# Mutating a nanobody against a VapC family toxin

The target is a VapC family toxin from a type II toxin-antitoxin system of Cytophagales.

Target sequence: MNQNTHILDTNILVLFVKNANFSQYFKAIYLDDSAKRVAVSIVSIGELDSIILQNEWGQKKIYQLNTILKNLDVISINNQAQVQAYSVLDAFSQGKLKNNPLPSGMTARNMGKNDLWIAATAYAISATLITTDKDFAHLDPQFITVDCIDIQRFK

Starting nanobody: QVQLQESGGGLVQPGGSLRLSCAASGRTSNIFEMSWFRQAPGKEREFVATAYVINGRTFYADSVQGRFTVSRDNAKNTVYLQMNSLKPEDTAVYYCAIIVFPSPTDPEEYWGQGTQVTVSS

In silico complex, binder last:
Amino acid sequence: MNQNTHILDTNILVLFVKNANFSQYFKAIYLDDSAKRVAVSIVSIGELDSIILQNEWGQKKIYQLNTILKNLDVISINNQAQVQAYSVLDAFSQGKLKNNPLPSGMTARNMGKNDLWIAATAYAISATLITTDKDFAHLDPQFITVDCIDIQRFK
Amino acid sequence: QVQLQESGGGLVQPGGSLRLSCAASGRTSNIFEMSWFRQAPGKEREFVATAYVINGRTFYADSVQGRFTVSRDNAKNTVYLQMNSLKPEDTAVYYCAIIVFPSPTDPEEYWGQGTQVTVSS
């Protein structure tokens, strides 16, 4: 029933904070549309908090971050569907899943652990994964739907 | 610990239809996916279609997209393959395959024995 659920990778949140053209675009398309549910994984919150501490973000960036976060559902890692998806997506990505071999011409890869949890969450909640990163592309359309936004549009 | 039994194969004329069934029995409490593969004589086994349980997604090989439909009956742990507009190229032994998690840390893969589909040329 929830065909309009979207989950963000961490970089979308960083881009929203740092790029005014992107934040305007993202707000209009995703946040101002009441039919869309927009979510983020708890792992992305951890990554953001680390970035804030490392880069000593000032009040303007914190304000922008709070603007987007108040519109987001934060999804914990708390059920077996996420764990099962994590294991299958990782084995598939490494080319080690007999029932789901990598398509011909596709290179095996070792995905980052947080990326795996984000993708597993997208699978488990039937969400479209919004990203700027091509590291998820091999999962679409077999396991999840990936919307990869071209960041060059916002320079 | 899981048994897969395919049925519904047979001989059909080009342009005809068949419906394959695969029933899973045994320790089937946490099925992740149910899939169809096929193998023609002298060729490698190839992917046909998958139904994913958690999100209900289906996925098809390009060669069957639009002609074949995979579906599941949750109550019976059974996957179906409705094959329409059959071509001689579809002649193969069709295998059912499953990924199941009988416990959280124990993923298992199982294959059926196969059912013959012959499209007369």

The site spans helical residues around A81 to V88 and Y123, a loop from K96 to P101, and a loop-to-strand segment from P141 to T145. Numbering is sequential along each chain, with no antibody scheme.

All structures and binding outcomes are computational predictions, not experimental measurements. Each step mutates the best nanobody so far, called the reference, and is compared with it.

## Step 1: N30->Y, N55->I, Y110->F

The combined change greatly hurts predicted binding. In the reference, N55 in CDR2 lies against target Y123 and hydrogen-bonds to the backbone of F143, which an isoleucine side chain cannot do. Binder N30 only grazes target Q84, and binder Y110 has no steady partner. The variant cannot be placed reliably, so the lost bond is only a possible cause.

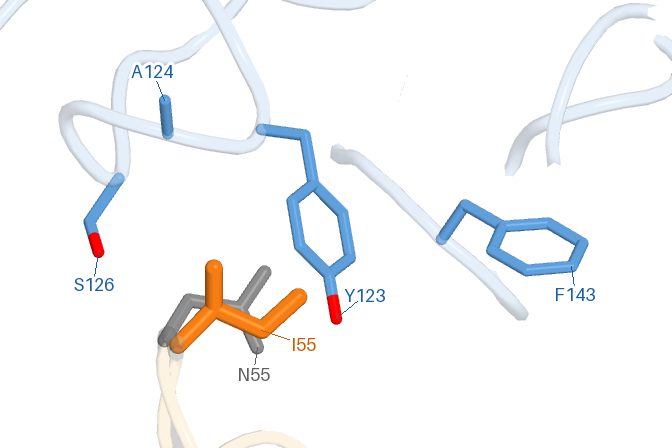
N55->I overlaid on the reference pose near target Y123 and F143, with the old side chain gray, the new one orange and target residues blue. These views use one predicted model apiece and draw its polar contacts as dashes; a bond that most other predictions lack is treated as absent in the text.

## Step 2: Y52->I, R57->Y, I98->N

This variant's modelled binding is judged far worse. Binder Y52 hydrogen-bonds to target N100 and Q142 and rests against Y123 and F143. Binder R57 bonds to target T145 and the backbone of P141 and F143, while I98 bonds to target N99 through its own backbone. No dependable pose emerges, plausibly because two well-connected CDR2 side chains go at once.

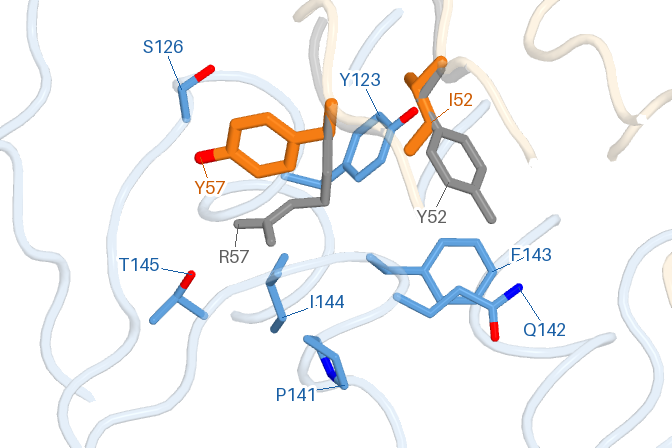
R57->Y and Y52->I overlaid on the reference pose beside target Y123 and P141 to T145.

## Step 3: R57->V

With R57->V, predicted affinity falls far below the reference. Arginine's long side chain lies along target F143 and I144 and carries several hydrogen-bond donors. Valine is short and has none, and the pose becomes uncertain. The likely reason is that nothing in this design takes over the arginine's bonds.

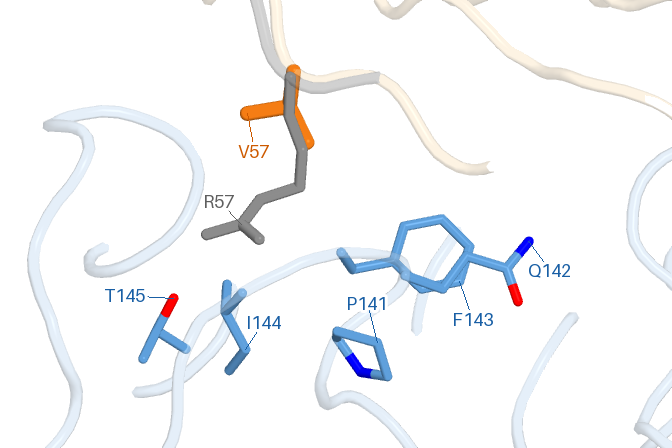
R57->V overlaid on the reference pose beside target P141 to T145.

## Step 4: Y52->V, I99->L, E109->L

These mutations are computed to be strongly affinity-reducing. Valine lacks both the ring that binder Y52 sets against target Y123 and F143 and its hydrogen-bonding hydroxyl. In CDR3, I99 originally touches target L97 and N99, and E109 touches N99. With no reliable pose, the effects cannot be separated.

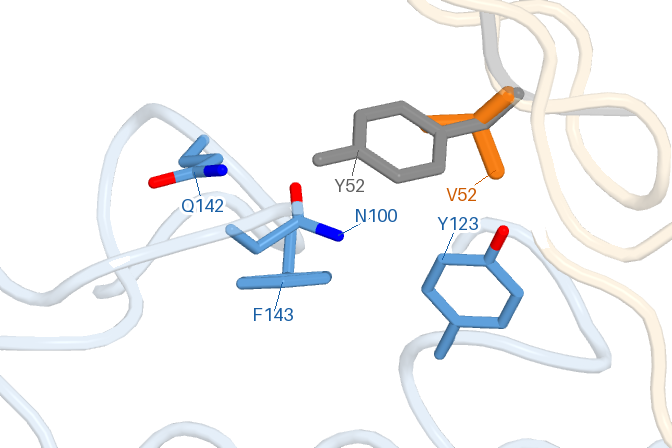
Y52->V overlaid on the reference pose among target N100, Y123, Q142 and F143.

## Step 5: Y52->V, I99->L, E109->W

The prediction here is far worse binding. Bulky tryptophan replaces the glutamate beside target N99 and, like leucine in step 4, yields no trustworthy pose. The two shared mutations could account for both results, so little is learned about binder position 109.

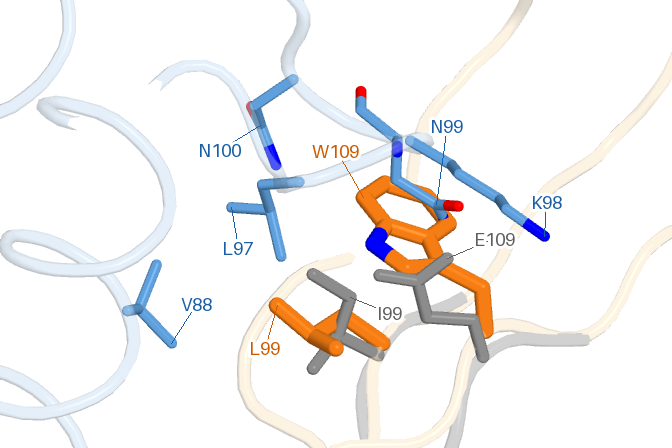
E109->W and I99->L overlaid on the reference pose near target V88 and L97 to N100.

## Step 6: I99->L

The I99->L change helps predicted binding, and the variant becomes the reference. Leucine gives up isoleucine's contacts with target L97 and N99 and only brushes V88. Binder E109 gains a hydrogen bond to target N99, while binder E33 loses its bond to N100 and binder P104 leaves Q80. These contacts do not clearly explain the gain. The result does suggest that the losses in steps 4 and 5 involve position 52 or 109.

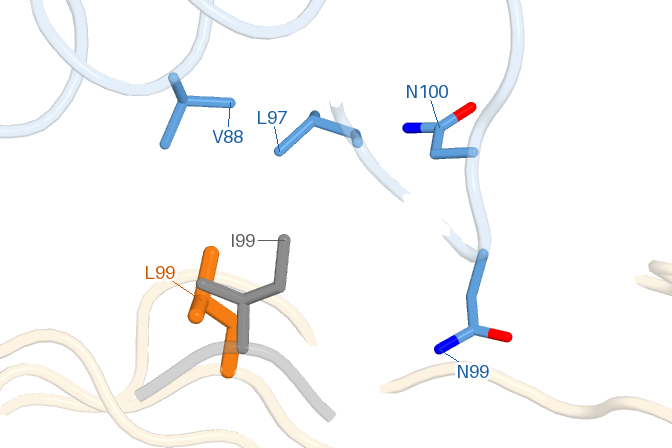
I99->L near target V88, L97, N99 and N100.

## Step 7: F59->R

The F59->R variant's predicted binding is judged far worse. In CDR2, phenylalanine covers target P141 and Q142, whereas arginine keeps only Q142. A new bond from binder R45 to target N99 does not compensate. With binder R57 already on the nearby target backbone, a second arginine may have no free partners.

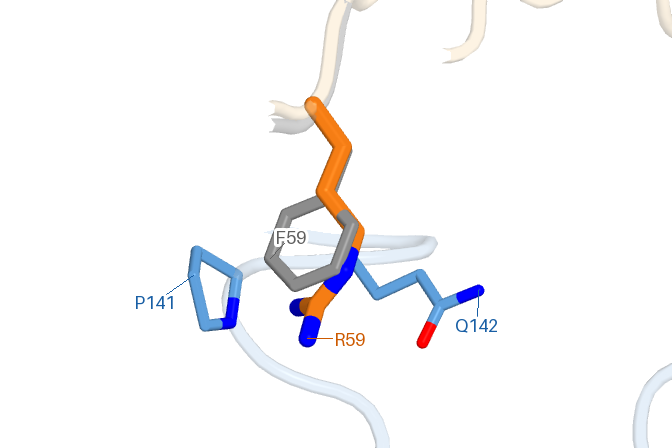
F59->R beside target P141 and Q142.

## Step 8: I54->V, F59->R, E109->I

Computed affinity drops far below the reference, and no convincing pose remains. The mutations shorten the CDR2 side chain that meets target A81, Y123 and A124, and remove binder E109's bond to target N99. F59->R, already costly alone, may suffice to explain the result.

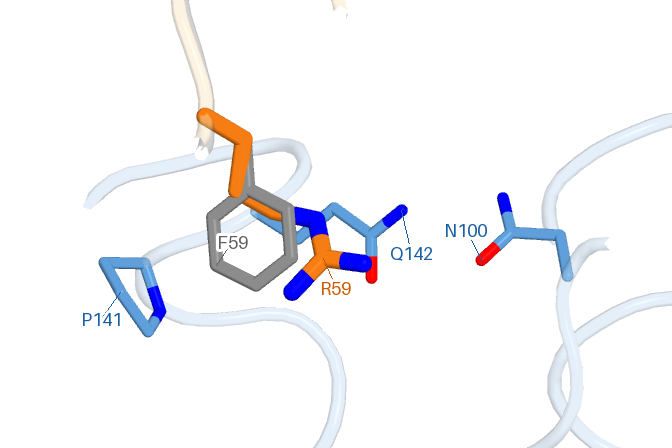
F59->R overlaid on the reference pose near target N100, P141 and Q142.

## Step 9: Y52->I, N55->I, E109->K

This set is predicted to be strongly affinity-reducing. The isoleucines cannot reproduce the bonds from binder Y52 to target Q142 and from N55 to the F143 backbone, and lysine reverses the charge beside target N99. The pose is unresolved, and any of the three could contribute.

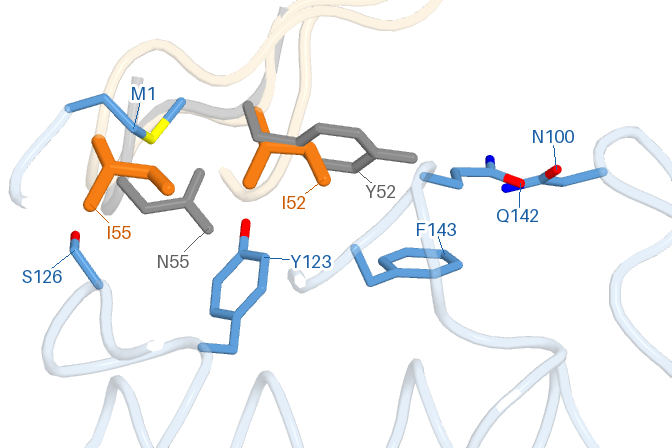
N55->I and Y52->I overlaid on the reference pose near target Y123, Q142 and F143.

## Step 10: R57->K, F59->Y, L99->F

The modelled outcome is far worse binding, with no secure pose. Lysine keeps the charge of binder R57 but lacks the broad guanidinium group that bridges several target acceptors. That is only a candidate cause, since position 59 also gains a hydroxyl near target P141 and Q142, and position 99 a ring near V88.

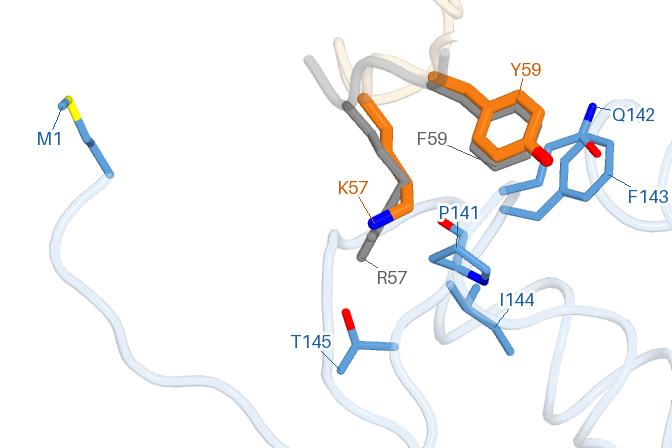
R57->K and F59->Y beside target P141 to T145.

## Step 11: Y52->H, R57->V, F59->R

Together these changes help predicted binding, and the variant becomes the reference. The pose shifts, and binder R59 hydrogen-bonds to target T145 and the backbone of P141, F143 and I144, much as R57 did. Binder V57 merely skims target S126. H52 keeps a ring against target Y123 and F143 and bonds to Y123 and the Q142 backbone. Binder L99 settles against target V88 and framework F47 against Q142, although N55 and E109 lose their bonds.

R57->V and F59->R each hurt predicted binding alone. The site therefore seems to accommodate one arginine, supplied from either position, though the contribution of Y52->H is not isolated.

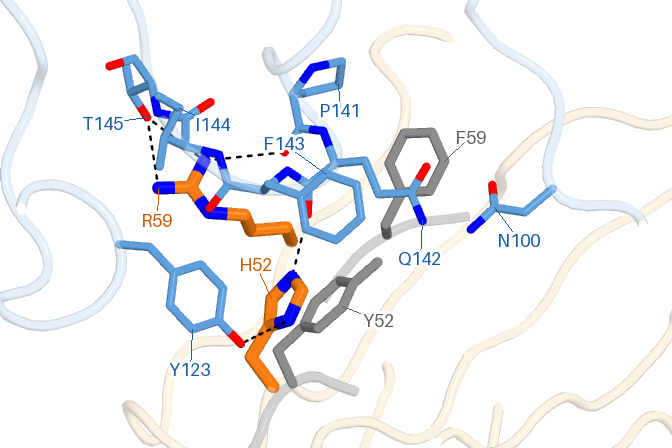
F59->R and Y52->H beside target Y123 and P141 to T145.

## Step 12: H52->N, R59->F, L99->I

This variant's computed binding is judged far worse. Binder F59 touches target P141, F143 and I144 but makes none of the arginine's hydrogen bonds. N52 keeps target Y123 while losing F143 and the Q142 backbone, and residue 99 still meets target V88. The lost CDR2 bonds probably outweigh gains elsewhere, such as binder N55's bond to target S126.

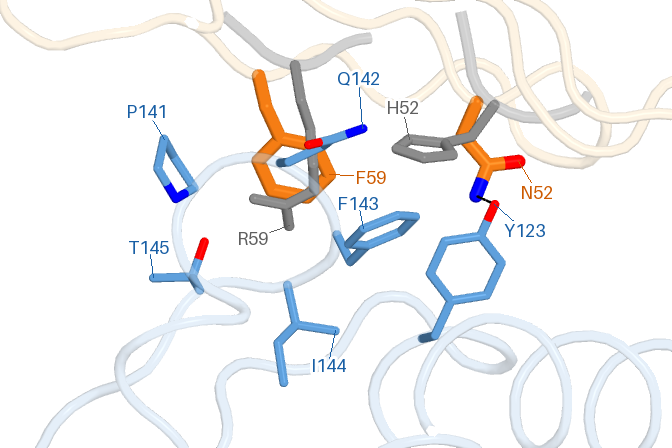
R59->F and H52->N beside target Y123 and P141 to T145.

## Step 13: F32->Y, I54->V, R59->L

Predicted affinity is greatly diminished, and the variant has no reliable placement. Leucine cannot supply binder R59's hydrogen bonds, a plausible cause. Tyrosine also adds a hydroxyl where CDR1's F32 nestles among target Q84, A85, V88 and Y123, and valine trims the side chain facing A81 and Y123.

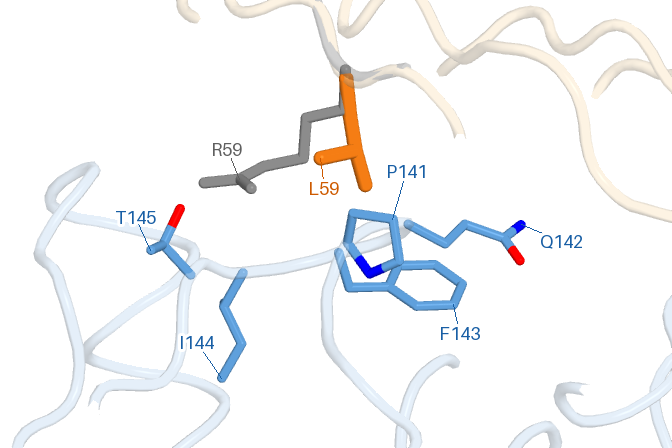
R59->L overlaid on the reference pose beside target P141 to T145.

## Step 14: F32->V, V57->F, F101->H

The model rates these mutations as strongly affinity-reducing. Binder F32 and F101 both cover target Q84 and V88; valine is much smaller and histidine more polar. Losing that nonpolar cover may explain the uncertain pose, although the added bulk at position 57, near target S126, could also matter.

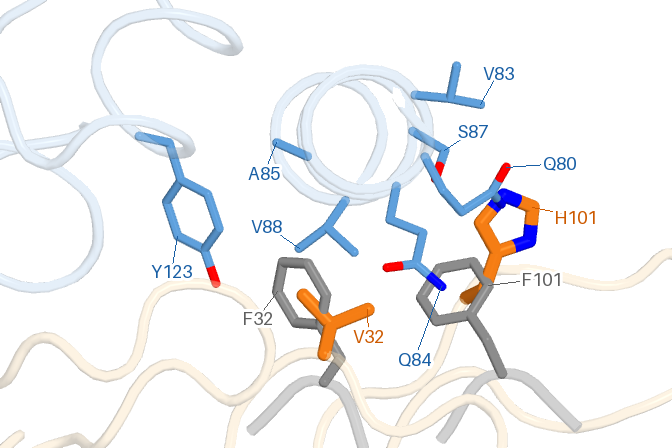
F32->V and F101->H near target Q84, A85, V88 and Y123.

## Step 15: I54->V, L99->I, Y110->S

The prediction is better binding, and this variant becomes the reference. Binder V54 keeps target A81 and Y123 and adds A124, perhaps because the smaller side chain sits closer. I99 retains target V88, and S110 lightly touches target N99, where tyrosine had no steady contact. Binder E33 gains a bond to target Q142 and N55 one to S126, while H52 loses its bond to Y123. No single mutation can be credited.

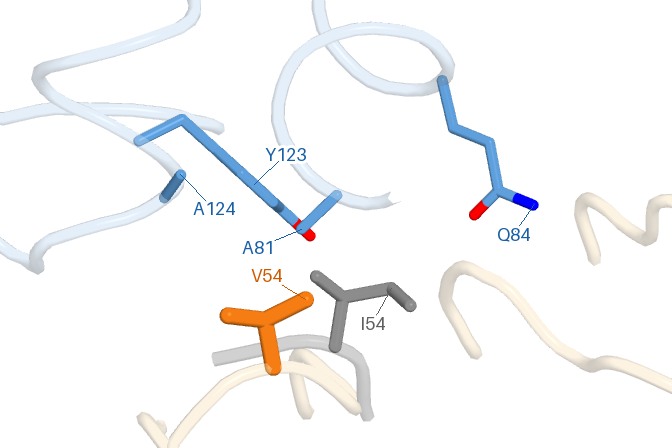
I54->V beside target A81, Q84, Y123 and A124.

## Step 16: R59->F

The R59->F change greatly hurts predicted binding. Phenylalanine still lies along target P141 to I144, but the bonds to T145 and the backbone of P141 and I144 disappear, as does binder E33's bond to Q142. This single mutation suggests that nonpolar contact cannot replace the arginine's hydrogen bonds.

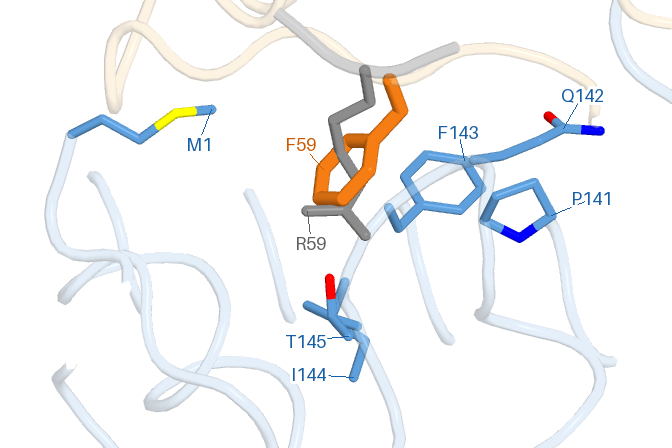
R59->F beside target P141 to T145.

## Step 17: T50->Y

The T50->Y variant's modelled binding is judged far worse. Binder T50 in CDR2 makes only slight contact with target Q142, and with tyrosine no dependable pose is found. The large ring may crowd the interface, though the contacts do not establish this.

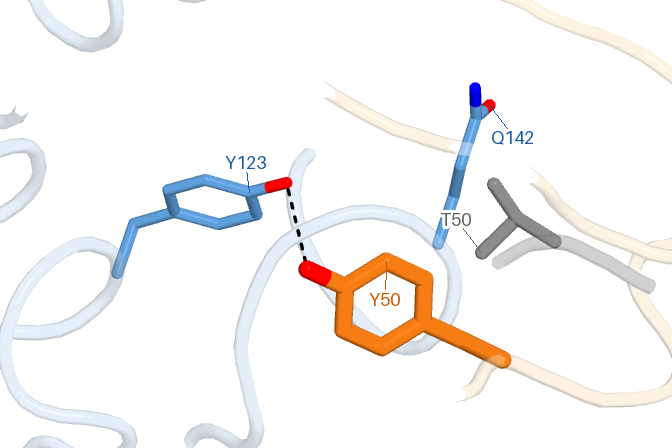
T50->Y overlaid on the reference pose near target Y123 and Q142.

## The resulting design

The best design comes from step 15, with a confidently modelled interface and predicted binding far better than the start. It carries Y52->H, I54->V, R57->V, F59->R and Y110->S; position 99 is back to isoleucine.

Final sequence: QVQLQESGGGLVQPGGSLRLSCAASGRTSNIFEMSWFRQAPGKEREFVATAHVVNGVTRYADSVQGRFTVSRDNAKNTVYLQMNSLKPEDTAVYYCAIIVFPSPTDPEESWGQGTQVTVSS

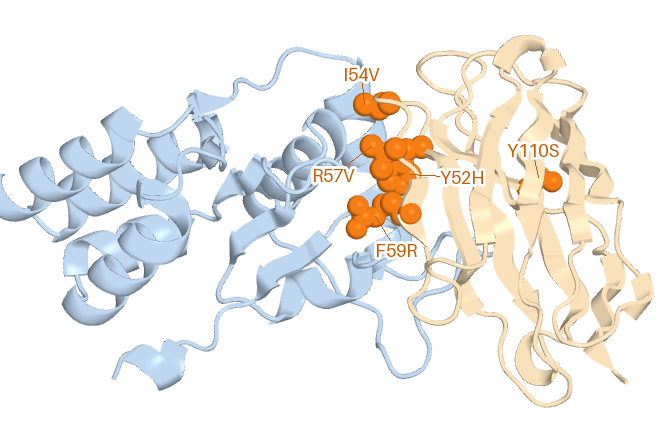
The final complex, with the target pale blue, the binder pale orange and side chains that differ from the start as orange spheres.

## What the target wants

Most clearly, the predictions favor one binder arginine that hydrogen-bonds to the backbone and threonine of target P141 to T145. In the best design it sits at position 59, with valine at 57. They also favor a hydrogen-bonding ring at binder position 52, against target Y123 and F143, and a polar N55.

On the helical surface, the favored binder side chains are nonpolar: F32 and F101 over target Q84 and V88, valine or isoleucine at 54 beside A81 and Y123, and leucine or isoleucine at 99 beside V88. Binder E109 supplies hydrogen bonds to the target's K98 to N100 loop. Support for most of these comes from contacts and combined mutations.

The predictions disfavor removing the arginine without a replacement, placing arginines at both 57 and 59, and putting tyrosine at 50. Every variant with an aliphatic residue at 52 also fares poorly, though always alongside other mutations.